The target was a ribosomal protein L7Ae/L30e/S12e/Gadd45 domain-containing protein from Eubacteriales: MKNPKIDAYIGFAARSRNCLGGFTGVEGAIKSKKAKLVIGDVLLKENTREKLQRMCQMHGVPIIYLEEPGSAAGKHNNLCLAILDHGLAQAIRKAYEAQGVKHDGKDR

The starting design was an 86-residue minibinder: SEPASKEEIRRLFAQARRYLTGPDQDTTKVRDSLKRLKKALLNDPDIPPSLKTSITRYFDELIDNVDTLTDDDKKFFKDFGDVILD

The predicted pose of the binder on its target:
């Protein structure tokens, strides 16, 4: 767990019924426009990651990659999540982007 | 309708933590402390409106399910206040 604020928001989403785990559930949430943010585990196999990323791009859903996001959601076996709440999705993205800017100093 | 201060919210978190994770199994006291904390968070002007919707859902789930919360749920709540109020 490398960023406790992001992990807290993910756990918060799970505990407010705003988080789906697993590829099938995430795929359904993307296609039905319920997914506001997709989070992939950095350990996703390449073909699964590419499929997930393509679906997100096609449906206009942002995607980020974290270490063990399933653990933060209490879904230890899940390698991908969909966040269903816009406010939580925005909070997670803001914390994720701030972490990247703080580390690299590069504009993304 | 009262404006909430960060000090008041910290005190309410500490109270709710004691009732939720301590040996006191009085669900009425736990539920009441969670309701007070929820109200204070929803009245905090520094919390974005979009986040307040998720706070409402989280606290409503806690309040509705006080009798069946797991040790993981209680541990998460204990740590949650430290991270969100940081």
């Amino acid at each position: 767990m490398k960023n406790p604020k992001i992990d807290a928001y993910i756990g918060f989403a799970a505990r407010s019924r705003n988080c789906l785990g697993g590829f099938t559930g995430v795929e359904g949430a993307i296609k039905s426009k319920k997914a506001k943010l997709v989070i992939g585990d950095v350990l996703l196999k390449e073909n699964t990651r590419e499929k997930l990323q393509r679906m997100c791009q096609m449906h206009g859903v942002p995607i980020i990659y974290l270490e063990e996001p399933g653990s933060a959601a209490g879904k230890h076996n899940n390698l991908c999540l969909a966040i269903l709440d816009h406010g939580l999705a925005q909070a997670i993205r803001k914390a994720y982007e701030a972490q990247g800017v703080k580390h690299d100093g590069k504009d993304r | 309708s009262e404006p909430a201060s960060k000090e008041e919210i910290r005190r309410l978190f500490a109270q709710a933590r004691r009732y939720l994770t301590g040996p006191d199994q009085d669900t009425t006291k736990v539920r009441d402390s969670l309701k007070r904390l929820k109200k204070a968070l929803l009245n905090d002007p520094d919390i974005p409106p979009s986040l307040k919707t998720s706070i409402t859902r989280y606290f409503d789930e806690l309040i509705d399910n006080v009798d069946t919360l797991t040790d993981d749920d209680k541990k998460f709540f204990k740590d949650f206040g430290d991270v969100i109020l940081d």

The site comprised a helical stretch of the target from K5 to S16, loop residues R17 and N18, and a neighboring patch from D85 to A91. The binder met it with helices 3 and 4. Every structure here, and every gain, loss or tie, was computed rather than measured.

The first design carried S54L. The binder's S54, in helix 3, had rested against target F12 and L88. The variant was predicted to bind the target worse than the start, and was dropped. It could not be placed reliably on the target, perhaps because leucine needed more room than serine had occupied.

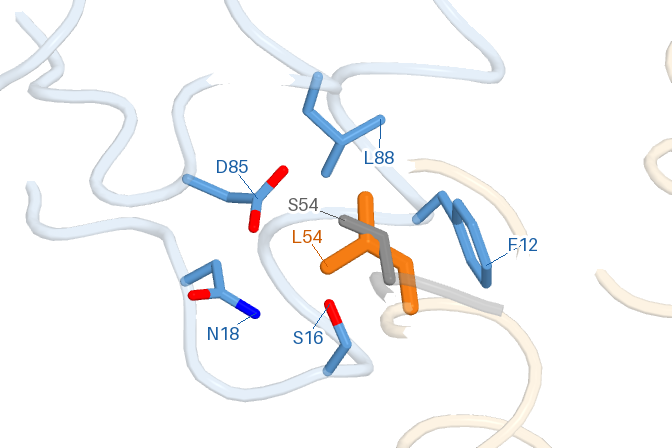
S54L beside target F12, D85 and L88, with the old side chain gray, the new one orange and target residues blue. The close-ups each come from a single predicted structure, whose polar contacts are dashed; a bond that most other predictions lack is treated as absent in the text.

T53E changed a helix 3 residue that had no consistent contact with the target. For this variant, the modelled interface bound about as well as before, and the swap was not kept. Glutamate found no lasting partner either, which probably explains why its charge mattered little.

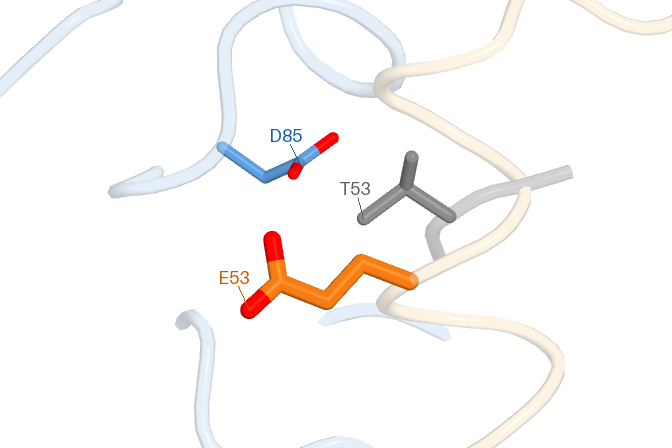
T53E near target D85.

Y58M+I84D replaced a helix 3 tyrosine lying against target F12 and R15, and a helix 4 isoleucine with no regular target contact. This binder was predicted to bind far more weakly than the start, still the best design so far. No dependable bound arrangement emerged. Losing the aromatic ring or putting a charge in a hydrophobic position could each have been responsible.

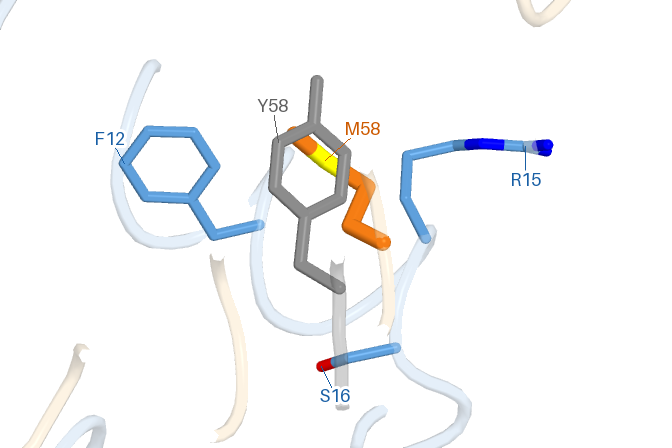
Y58M with target F12, R15 and S16.

In T53Q+I55F, both swaps fell in helix 3, where T53 had stayed largely clear of the target and I55 had touched its F12. The variant was expected to bind about equally well, and was set aside. F55 still met target F12, Q53 grazed target D85, and binder F76 lost contact with target A8. Together, the larger side chains seemed to add no net packing benefit.

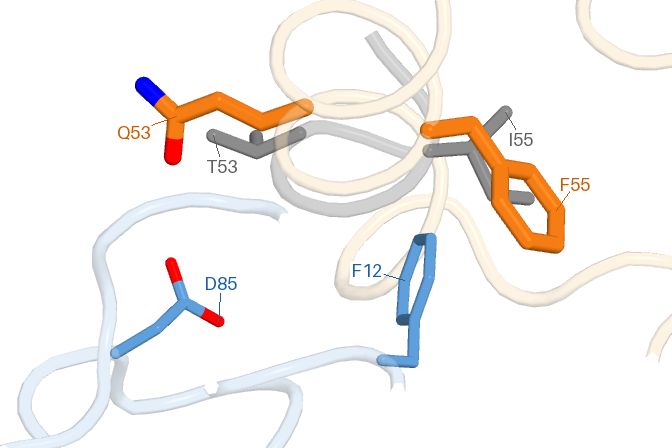
T53Q+I55F with target F12 and D85.

S54P returned to the serine beside target F12 and L88. For this variant, the interface was predicted to bind better, making it the best design so far. Proline kept both contacts and added one with target D85. Its compact ring probably fitted the space closely, and although proline often disrupts helices, it can be tolerated near their beginnings.

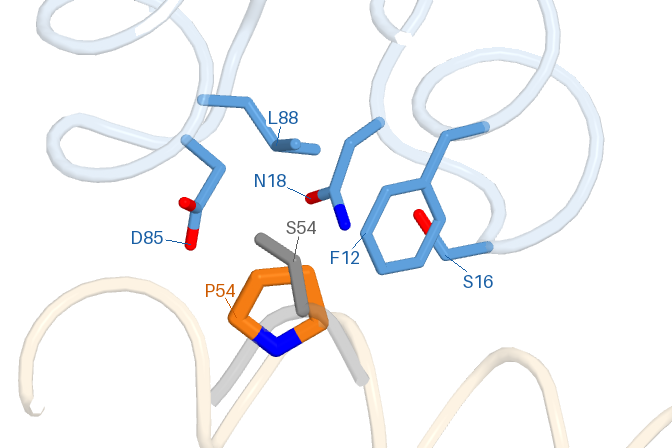
S54P among target F12, D85 and L88.

With P54 carried forward, A14I altered a helix 1 alanine outside the interface. This binder was computed to bind more weakly than the best design so far, so alanine stayed. Isoleucine made no stable target contact either, leaving the loss unexplained by the contacts.

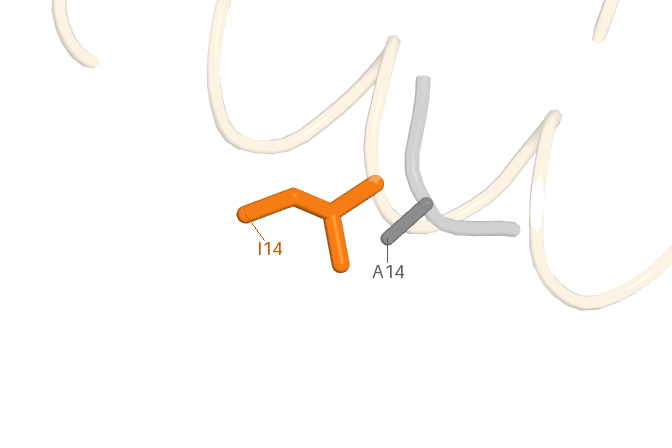
A14I, with no target residue near enough to draw.

S50H replaced a helix 3 serine that only brushed target D85, G87 and Q90. The variant bound worse in the prediction and was discarded. Histidine settled against target G87, but binder L51 lost its contacts with target G87 and L88. The bulkier ring may have made its own contact at the expense of more useful packing next door.

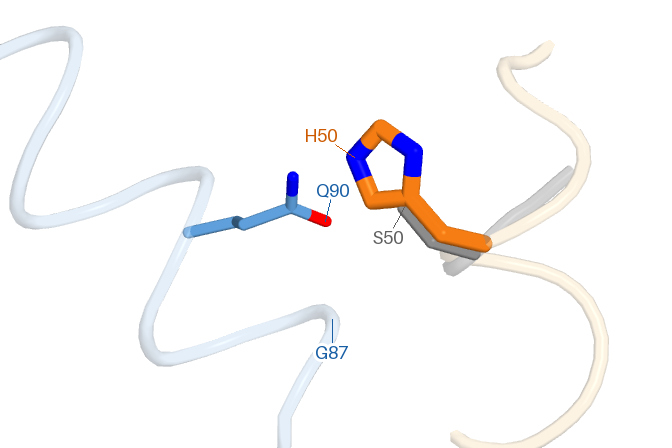
S50H with target G87 and Q90.

F80W enlarged a helix 4 aromatic residue that lay against target F12. The modelled interface bound worse, so F80 remained. Tryptophan still touched target F12, and binder I84 gained a contact with target Y9. The contacts alone did not explain the decline, though the wider ring may have fitted less comfortably.

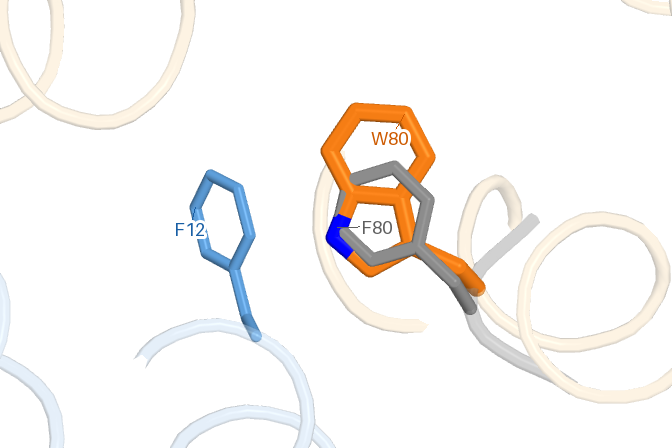
F80W next to target F12.

E61Q+F76I involved both binding helices. In helix 3, E61 had leaned on target R17 and formed a salt bridge with it, while in helix 4, F76 had covered target A8, G11, F12 and R15. This binder was predicted to bind far more weakly than the best design so far, and neither swap was kept. Its position on the target was uncertain. Isoleucine may have failed to fill the hollow that the small A8 and G11 leave for a flat ring, but the effects of the two swaps could not be separated.

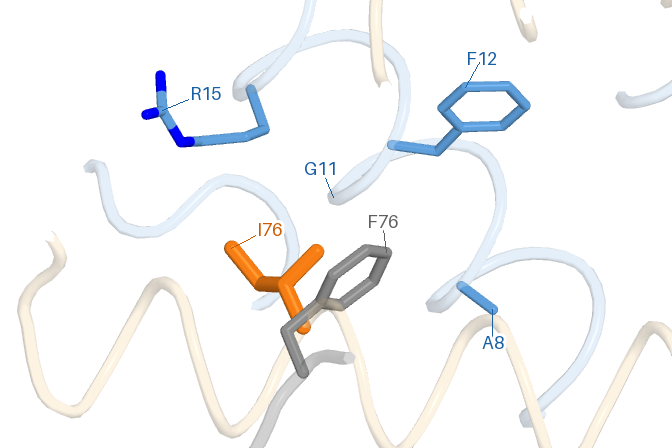
F76I with target A8, G11, F12 and R15.

E61D+D72T shortened the glutamate paired with target R17 and replaced a helix 4 aspartate that skimmed target R15. The variant was expected to bind about equally well and was not adopted. D61 kept the salt bridge but lost the packing, T72 still only skimmed R15, and binder R57 came close to the similarly positive target R17. These changes were apparently minor or offset one another.

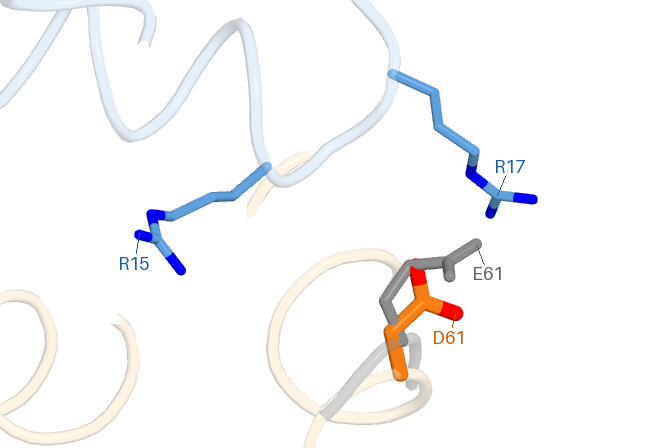
E61D with target R15 and R17.

P54F put an aromatic ring in place of the binder proline nestled against target F12, D85 and L88. For this variant, the computed interface bound far worse, and proline stayed. No convincing placement was found. As with leucine, the side chain was probably too large for the space.

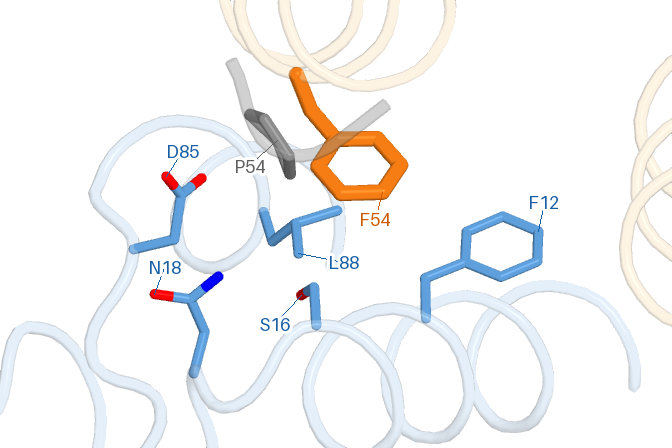
P54F among target F12, D85 and L88.

P54V exchanged the same proline, with the same contacts, for a residue of similar size. This binder was predicted to bind far more weakly than the best design so far and was dropped. Valine reached target F12 and L88 but not D85, and binder L51 lost contact with target G87. Shape therefore seemed to matter as well as size, since valine branches close to the backbone and lacks proline's constraining ring.

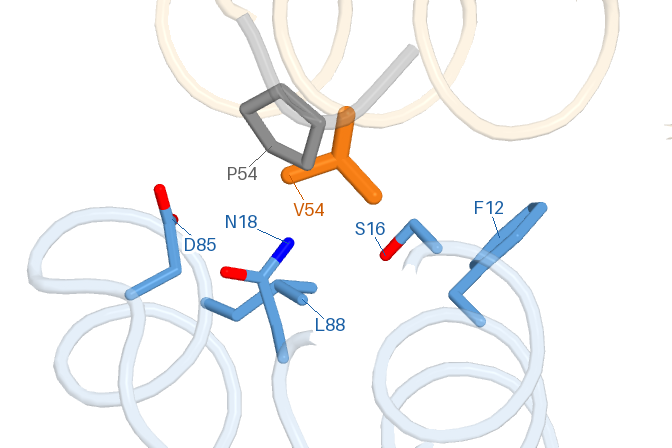
P54V among target F12, D85 and L88.

E61I put a hydrophobic residue in place of the helix 3 glutamate that lay along target R17 and paired with its charge. The variant was predicted to bind far better and became the best design so far. Isoleucine gave up the salt bridge but pressed against both target S16 and R17, while binder D86 gained a salt bridge with target K5. Arginine has a hydrocarbon stem as well as a charged tip, and covering that stem may have been worth more than an exposed ion pair. The new bridge could also have contributed.

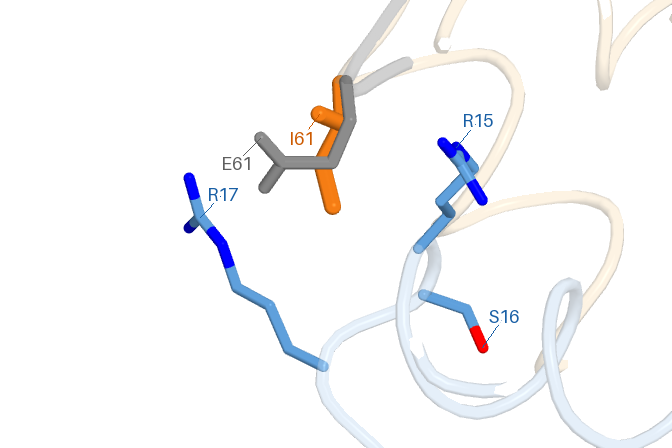
E61I with target R15, S16 and R17.

On top of P54 and I61 came P3V+V83L. P3, in helix 1, had no persistent target contact, whereas V83, in helix 4, touched target K5, A8 and Y9. The modelled interface bound better, and both swaps were carried forward. L83 met the same residues, and V3 remained outside the interface. Leucine's longer reach and greater preference for helices offer a plausible reason, although neither swap was tried alone.

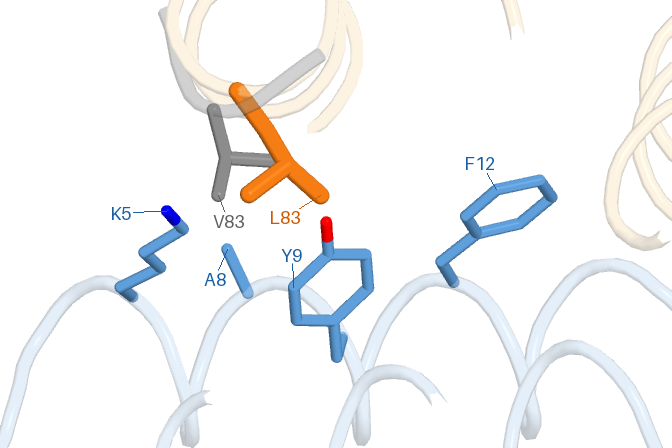
V83L with target K5, A8 and Y9.

S50T added a methyl group to the helix 3 serine at the fringe of target D85, G87 and Q90. This binder was computed to bind about as strongly as the best design so far, and serine was retained. Threonine made the same glancing contacts and, unlike histidine, appeared small enough to leave binder L51 undisturbed.

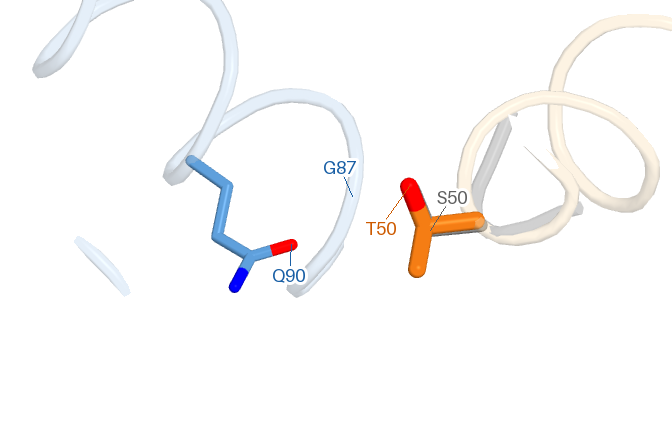
S50T with target G87 and Q90.

P54R introduced a long, charged side chain where the binder's proline met target F12, D85 and L88. The variant was predicted to bind far worse and was rejected. It had no reliable bound position. Despite the acidic D85 nearby, arginine was probably too bulky for this largely hydrophobic spot.

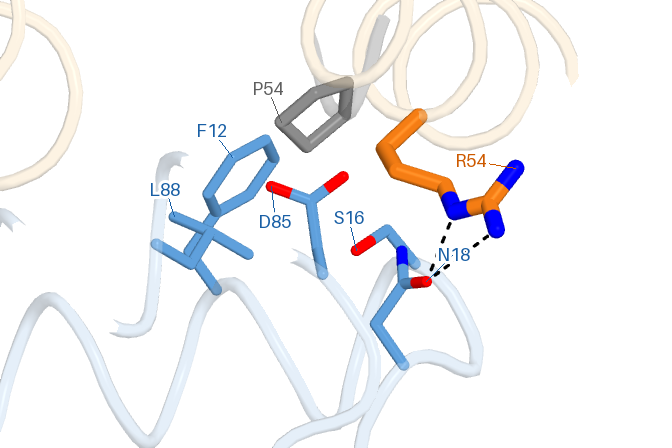
P54R among target F12, D85 and L88.

The best design overall carried P3V+S54P+E61I+V83L. It had a confidently modelled interface and was predicted to bind far better than the start.

Its sequence was: SEVASKEEIRRLFAQARRYLTGPDQDTTKVRDSLKRLKKALLNDPDIPPSLKTPITRYFDILIDNVDTLTDDDKKFFKDFGDLILD

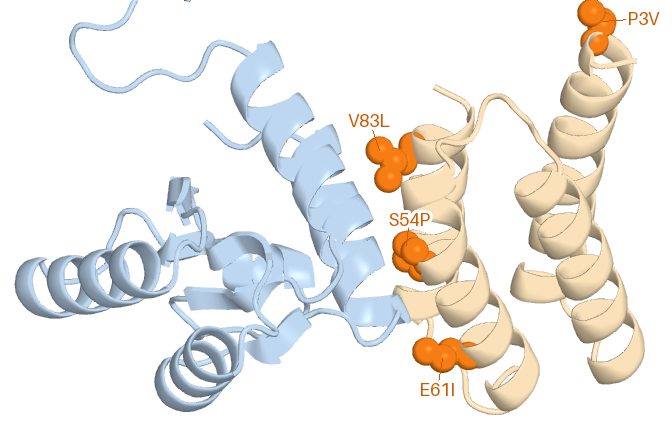
The final complex, with the target pale blue, the binder pale orange and the side chains of P3V+S54P+E61I+V83L as orange spheres.

The predictions favored a binder that surrounded target F12 with hydrophobic side chains, supplied by P54, I55, Y58, F76 and F80. Position 54 did best with proline, while leucine, valine, phenylalanine and arginine were all residues to avoid there. Phenylalanine was preferred to tryptophan at 80. The aromatic rings at 58 and 76 looked worth keeping, though each was replaced only alongside another swap.

Around that center, the predictions favored isoleucine at binder position 61 against target S16 and R17, and probably leucine at 83 against target K5, A8 and Y9. They also favored a small residue at 50, leaving binder L51 in contact with target G87 and L88. Polar contacts completed the modelled interface, with a hydrogen bond from binder R57 to target N18 and salt bridges from binder D73 and D86 to target R15 and K5, respectively.